# An antibody against a HemN C-terminal domain

How does an antibody cover a surface where oily side chains lie beside charged ones? Burying hydrocarbon is generally favorable, but taking water away from a charge is costly unless a polar partner replaces it. A largely helical site on a HemN C-terminal domain-containing protein from Oscillospiraceae poses this problem.

The target sequence is: MSLTMLEEKTCSVFDIINSYNGITIEELIDNLNSKYADSFFFNAHVTLDDLIETNVLIGRLKIDNGCIFITERGKQYLNTLK

The starting antibody Fv is: VH: EVQLLESGGDLIQPGGSLRLSCAASGVILSDYFMSWVRQAPGKGLEWVSIIASETITGYADSVKGRFTISRDNSKNTLYLQMHSLRAEDTAVYYCARLNSDAYMDVWGKGTTVTVSS VL: DIVMTQSPSFLSASVGDRVTITCRASQGIDNDLAWYQQKPGKAPKLLIQAASTLQSGVPSRFSGSGSGTEFTLTISSLQPEDFATYYCQQDYGLPFTFGQGTKVEIK

The predicted pose of the binder on its target:
Amino acid sequence: MSLTMLEEKTCSVFDIINSYNGITIEELIDNLNSKYADSFFFNAHVTLDDLIETNVLIGRLKIDNGCIFITERGKQYLNTLK
Amino acid sequence: EVQLLESGGDLIQPGGSLRLSCAASGVILSDYFMSWVRQAPGKGLEWVSIIASETITGYADSVKGRFTISRDNSKNTLYLQMHSLRAEDTAVYYCARLNSDAYMDVWGKGTTVTVSS
Amino acid sequence: DIVMTQSPSFLSASVGDRVTITCRASQGIDNDLAWYQQKPGKAPKLLIQAASTLQSGVPSRFSGSGSGTEFTLTISSLQPEDFATYYCQQDYGLPFTFGQGTKVEIK
């Protein structure tokens, strides 16, 4: 199975969100920086914001009280990437 | 009963500006994502824009930078501010409510925008 | 953008006929597909979400199937009120995109 760069980024972001019951954007960034210290996810704040917002709009993520959650639709999608 | 009612469509010259409104009743708009979808005369449906919150919005490439989706929760009303209108923006504009699974389950009746010299 | 292609674009049928409309996606979209019905001068009406989930109040003669890139809408016994244009739509990614429509007319 071969993933695109966007699919790899999405899988990494969703895995982190899925391991929490709600995570703030700042906590998510800290997790990504700790896990990926190089160009794979090099300070992609603009790209990360776009990724999160797009996936909220299509129902894979939700934001409640400043925390990001993965939805059942998001879990289904994450499973297709593994 | 949930109802969406669009207004503000008009005949306007290219380069003009127009603001569409979508008044909701029977539903609190801030509980839902909302979208604009348009349909040119005799053509199919084209997604235009979506709003999840005041800071989370999306746009079709053909309207980015020209159209702005917004809502006023105190008036329970969705808006589409359109600038730099072009002939290809001529269409019936529908507002639609998204359910929790991101499907458009309630539609307004539409308002007609005609951009012509 | 994900291109949605419907076939046929036009279909002539009689009351009581079984009607099948096909929608193809230009890439895999899992089951993230909706079907809408639109009558002349009216807004679209959501019939089916998630490829196969019938909306409340939609007659059971409508059904949807498929996943990935190939999807079908079936009307098991066409009724007079079913003469309309049908659209598929993907919500797998932005921009949301619709098929070009299938007009179902009386034979």
């Amino acid at each position: 199975m071969s993933l695109t760069m966007l699919e790899e980024k999405t899988c990494s972001v969703f895995d982190i969100i899925n391991s929490y019951n709600g995570i703030t954007i700042e906590e998510l960034i800290d997790n990504l920086n700790s896990k990926y210290a190089d160009s794979f996810f090099f300070n992609a704040h603009v790209t990360l914001d776009d990724l999160i917002e797009t996936n909220v709009l299509i129902g894979r993520l939700k934001i409640d009280n400043g925390c990001i959650f993965i939805t059942e639709r998001g879990k289904q999608y994450l499973n297709t990437l593994k | 009963e949930v109802q969406l009612l669009e207004s503000g469509g008009d005949l306007i010259q290219p380069g003009g500006s127009l603001r569409l409104s979508c008044a909701a009743s029977g539903v609190i708009l801030s509980d839902y994502f909302m979208s604009w979808v348009r349909q040119a005369p005799g053509k199919g449906l084209e997604w235009v824009s979506i709003i999840a919150s005041e800071t989370i919005t999306g746009y079709a490439d053909s309207v980015k930078g020209r159209f702005t989706i917004s809502r006023d929760n105190s008036k329970n009303t969705l808006y589409l501010q359109m600038h730099s209108l072009r002939a290809e923006d001529t269409a019936v504009y529908y507002c639609a409510r998204l359910n929790s699974d991101a499907y458009m389950d309630v539609w307004g009746k539409g308002t007609t925008v005609t951009v012509s010299s | 953008d994900i291109v949605m292609t419907q076939s046929p674009s036009f279909l002539s049928a009689s009351v009581g006929d079984r009607v099948t409309i096909t929608c193809r996606a230009s890439q895999g979209i899992d089951n993230d597909l909706a079907w809408y019905q639109q009558k002349p001068g009216k807004a679209p009406k959501l019939l089916i979400q998630a490829a196969s989930t019938l909306q409340s109040g939609v007659p059971s003669r409508f059904s949807g199937s498929g996943s990935g890139t190939e999807f079908t809408l079936t009307i098991s016994s066409l009724q007079p009120e079913d003469f309309a244009t049908y659209y598929c739509q993907q919500d797998y990614g932005l921009p949301f995109t619709f098929g070009q429509g299938t007009k179902v007319e009386i034979k």

All structures and changes in binding here come from computation, with nothing measured. Numbering runs sequentially along each chain, and antibody residues are marked heavy or light. Each mutant is built on and compared with the baseline, the best design so far.

## The hydrophobic patch and light CDR3

What does heavy Phe33Trp do in CDR1? It makes the antibody less likely to bind, by the model. The phenylalanine rests against target Val56 and Leu57, whereas the mutant cannot be placed reliably. The larger indole may fit poorly there.

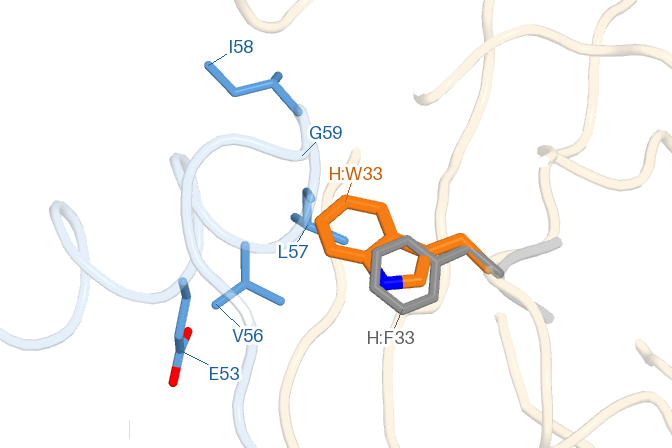
Heavy Phe33Trp is overlaid on the baseline pose near target Val56 and Leu57, with the old side chain gray, the new one orange and target residues blue. Throughout, dashed lines are the polar contacts of just the one model drawn; the text counts only contacts that most of the models share.

How does heavy Ile56Tyr fare in CDR2? The model rates binding as less likely. Isoleucine lies against target Glu53 and Leu57, and perhaps a broad ring suits that space less well, though the mutant's pose is too uncertain to tell.

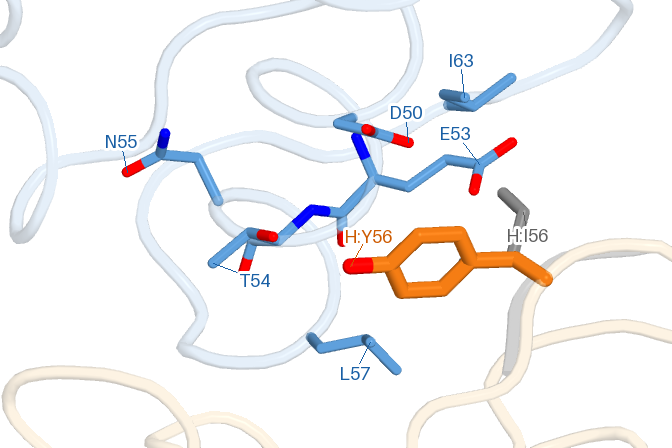
Heavy Ile56Tyr is overlaid on the baseline pose beside target Glu53 and Leu57.

What follows from light Tyr92Val in CDR3? Binding is predicted to be less likely. The tyrosine leans on target Tyr77 and makes a backbone hydrogen bond with target Arg60. The mutant has no dependable pose, and loss of the ring is one possible cause.

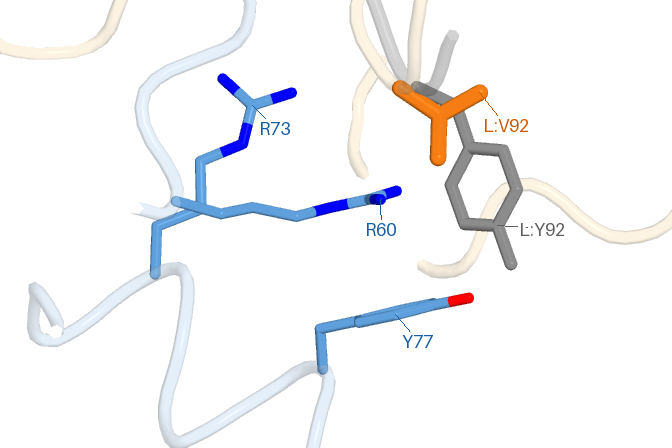
Light Tyr92Val is overlaid on the baseline pose near target Arg60 and Tyr77.

And light Tyr92Ser? This mutant is about as likely to bind as the baseline, by the model, and tyrosine stays. Its pose is also uncertain, so the fate of the contacts with target Arg60 and Tyr77 is unknown. Since serine lacks a ring too, ring loss alone seems not to explain valine's result.

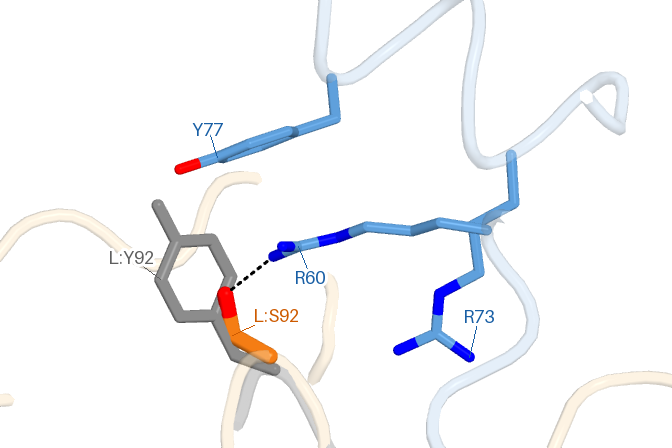
Light Tyr92Ser is shown with target Arg60, Arg73 and Tyr77.

What if heavy Ile56Lys accompanies light Phe96Thr? The pair lowers the modelled likelihood of binding. In the baseline, the isoleucine meets target Glu53 and Leu57, and the phenylalanine meets target Ile58. More polar replacements may cover this patch poorly, but no reliable pose emerges and neither substitution can be singled out.

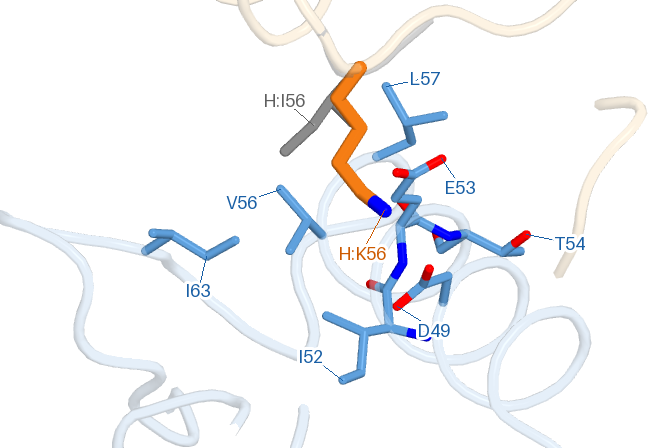
Heavy Ile56Lys is overlaid on the baseline pose near target Glu53 and Leu57.

How about heavy Ile56Phe with light Asp91Phe? By the model, this mutant is less likely to bind, and its placement is unresolved. Besides replacing the isoleucine next to target Glu53 and Leu57, it removes an aspartate that holds target Arg73 through a salt bridge and a backbone hydrogen bond. Phenylalanine cannot form that bridge, although either substitution could be responsible.

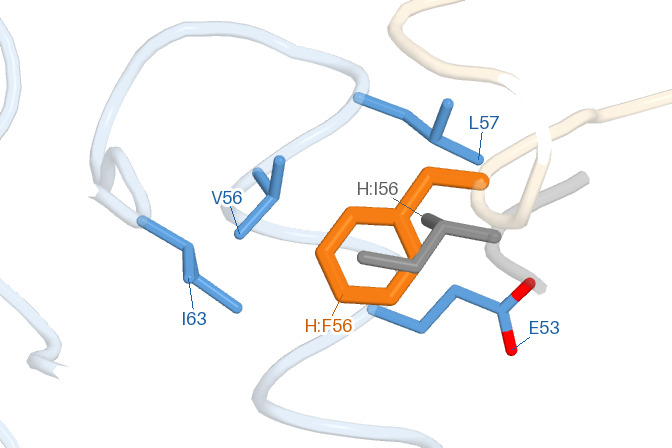
Heavy Ile56Phe is shown with target Glu53, Val56 and Leu57.

## Heavy CDR2 and CDR3

What happens with heavy Gly58Arg? The mutant is far more likely to bind, by the model, and becomes the baseline. Glycine only grazes target Leu57. Arginine lies against that leucine, forms salt bridges with target Asp50 and Glu53, and hydrogen bonds to the backbone of target Asp50. The gain plausibly comes from matching both kinds of surface, with a hydrocarbon stem for the leucine and a positive tip for the acids.

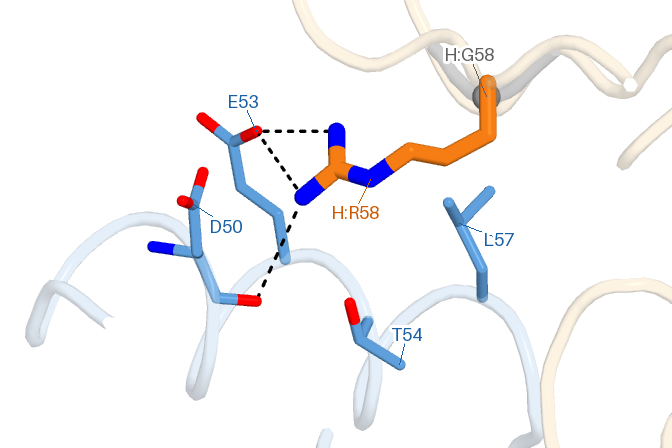
Heavy Gly58Arg is shown with target Asp50, Glu53 and Leu57.

What does heavy Thr57Asn do next door? Binding becomes more likely in the model, and the substitution is carried forward. Neither threonine nor asparagine keeps a steady contact with the target, so the contacts do not explain the gain.

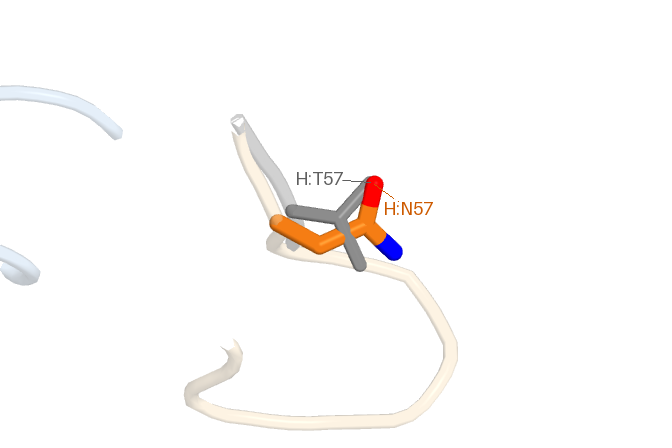
Heavy Thr57Asn is shown with no target residue close enough to draw.

How does heavy Arg58Val compare? The model finds it far less likely to bind and gives no trustworthy pose. Valine could in principle still meet target Leu57, but it has neither the reach nor the charge to bridge to target Asp50 and Glu53. Hydrocarbon alone appears insufficient here.

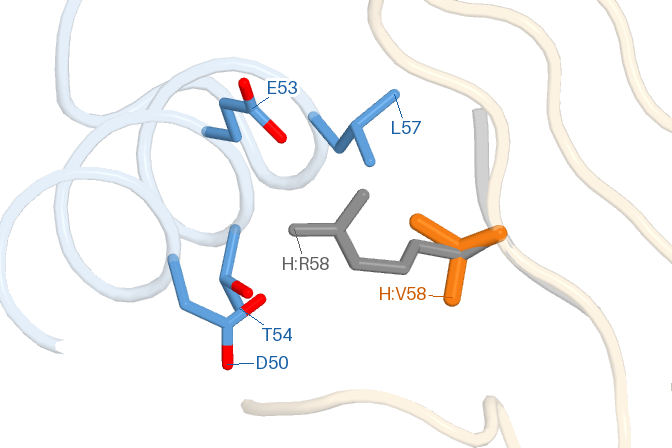
Heavy Arg58Val is overlaid on the baseline pose near target Asp50, Glu53 and Leu57.

What comes of heavy Ile50Leu with heavy Ala102Gly? The predicted likelihood of binding falls sharply. In the baseline, the isoleucine sits against target Leu57, and the CDR3 alanine against target Ile58. Shifting a branch and deleting a methyl group may loosen this fit, but the mutant's pose is uncertain and the two effects cannot be separated.

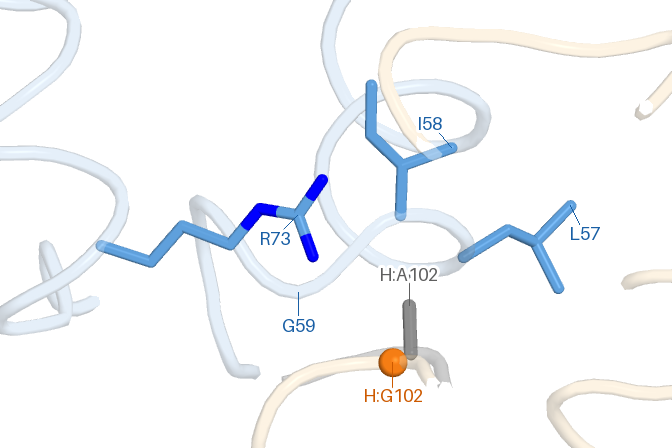
Heavy Ala102Gly is overlaid on the baseline pose near target Ile58 and Gly59.

Where do heavy Ala52Gly and heavy Leu98Ile lead? Together they leave the antibody much less likely to bind, by the model. Both original residues merely brush target Leu57. Glycine still does, isoleucine has no lasting target contact, and the antibody shifts position. Such faint contacts hardly explain the drop, so one or both residues may help to shape the loops.

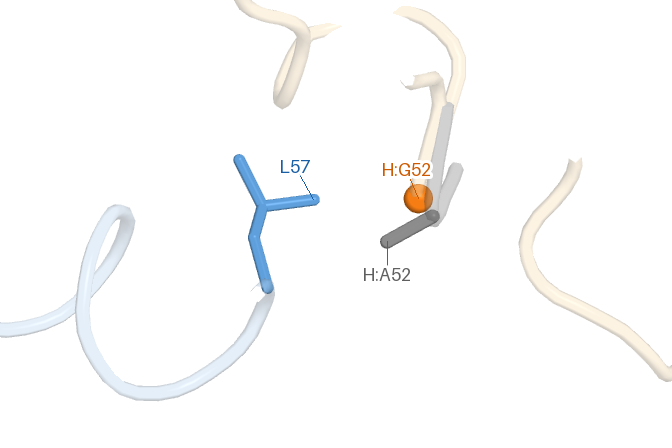
Heavy Ala52Gly is shown with target Leu57.

## Both chains around target Leu57 and Arg73

What is the effect of heavy Phe33Lys with light Asp91Asn? The model judges this mutant more likely to bind, and both substitutions join the baseline. Lysine keeps phenylalanine's contact with target Leu57 but gives up target Val56. Asparagine retains the backbone hydrogen bond with target Arg73 and trades the salt bridge for a hydrogen bond. A ring and a negative charge thus seem dispensable at these positions, at least in combination, though neither substitution earns the credit alone.

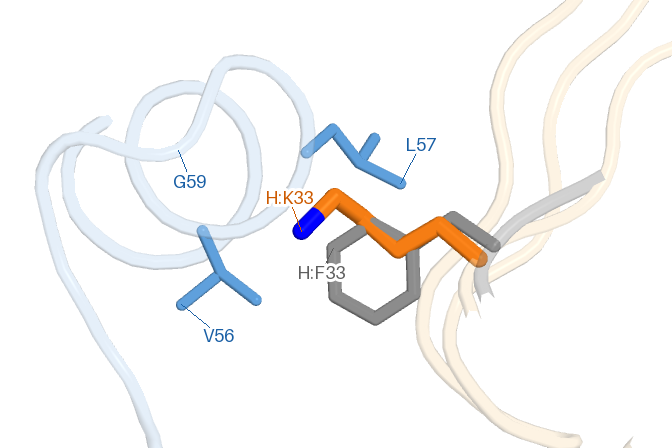
Heavy Phe33Lys is shown with target Val56, Leu57 and Gly59.

How do light Asp32Tyr and light Leu94Met fare together? They make binding less likely, according to the model. In CDR1, the aspartate's salt bridge to target Arg73 gives way to simple packing by tyrosine. Methionine keeps leucine's contact with target Ile58 but exchanges target Leu57 for Thr54, to which heavy Arg58 also gains a hydrogen bond. The lost contacts may be worth more than their replacements.

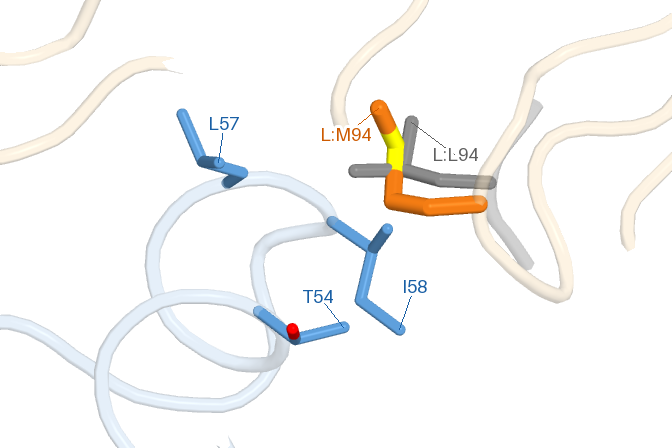
Light Leu94Met is shown with target Thr54, Leu57 and Ile58.

What about heavy Arg58Lys with heavy Ala102Phe? This mutant is predicted to be far less likely to bind. Yet lysine preserves the salt bridges to target Asp50 and Glu53 and the contact with target Leu57. Phenylalanine touches target Ile58, as alanine does, and adds target Gly59 and Arg73, while heavy Ile56 reaches target Val56. These contacts leave the loss unexplained. Lysine may be an imperfect stand-in for arginine, or the ring may crowd the interface.

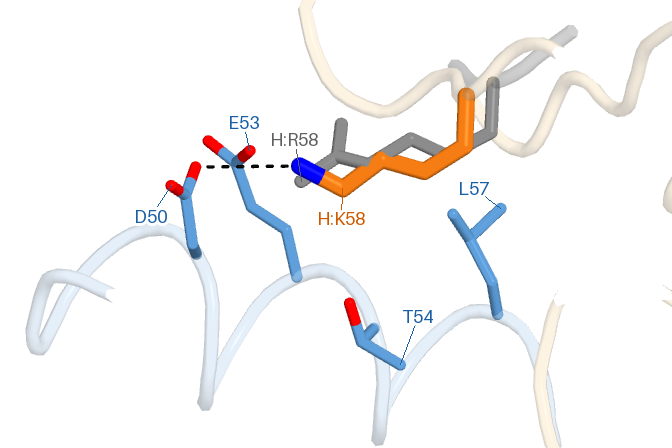
Heavy Arg58Lys is shown with target Asp50, Glu53 and Leu57.

What results from heavy Ile50Trp with heavy Arg58His? Binding is much less likely, by the model, and no pose is convincing. Both original residues contact target Leu57. Tryptophan may be too bulky there, while histidine, shorter than arginine and mostly neutral, probably serves target Asp50 and Glu53 poorly.

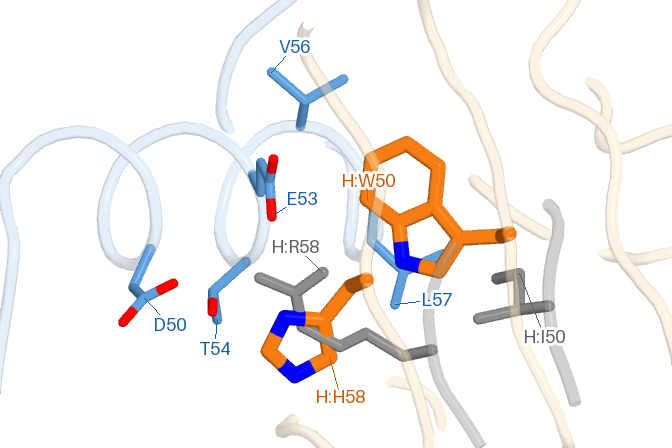
Heavy Arg58His and heavy Ile50Trp are shown with target Asp50, Glu53 and Leu57.

## The whole interface

The best design carries heavy Phe33Lys, heavy Thr57Asn, heavy Gly58Arg and light Asp91Asn. By the model, it is far more likely to bind than the starting antibody, and its interface is predicted with confidence.

Its sequence is: VH: EVQLLESGGDLIQPGGSLRLSCAASGVILSDYKMSWVRQAPGKGLEWVSIIASETINRYADSVKGRFTISRDNSKNTLYLQMHSLRAEDTAVYYCARLNSDAYMDVWGKGTTVTVSS VL: DIVMTQSPSFLSASVGDRVTITCRASQGIDNDLAWYQQKPGKAPKLLIQAASTLQSGVPSRFSGSGSGTEFTLTISSLQPEDFATYYCQQNYGLPFTFGQGTKVEIK

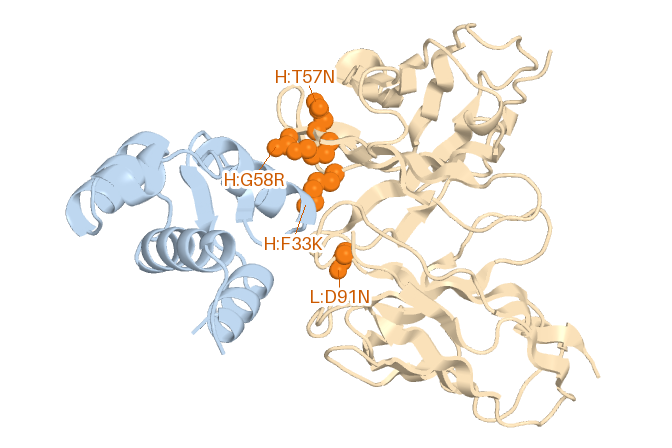
The final complex is shown with the target pale blue, the antibody pale orange and the side chains that differ from the start as orange spheres.

The predictions favor a close hydrophobic cover for target Leu57 and Ile58, supplied by heavy Ile50, Ile56 and Ala102 and by light Leu94 and Phe96. Beside it, their clearest preference is arginine at heavy position 58, which spans target Leu57, Asp50 and Glu53. For target Arg73 they favor polar partners, light Asp32 and light Asn91, the latter tested only alongside heavy Lys33. Light Tyr92 meets target Tyr77, though serine does about as well, and heavy Asn57 helps without steady contact.

The predictions disfavor tryptophan at heavy position 33, tyrosine at heavy position 56, and valine at heavy position 58 or light position 92. Paired substitutions also caution, less specifically, against reshaping heavy positions 50, 52, 98 and 102 or replacing the polar partners of target Arg73 with aromatic rings.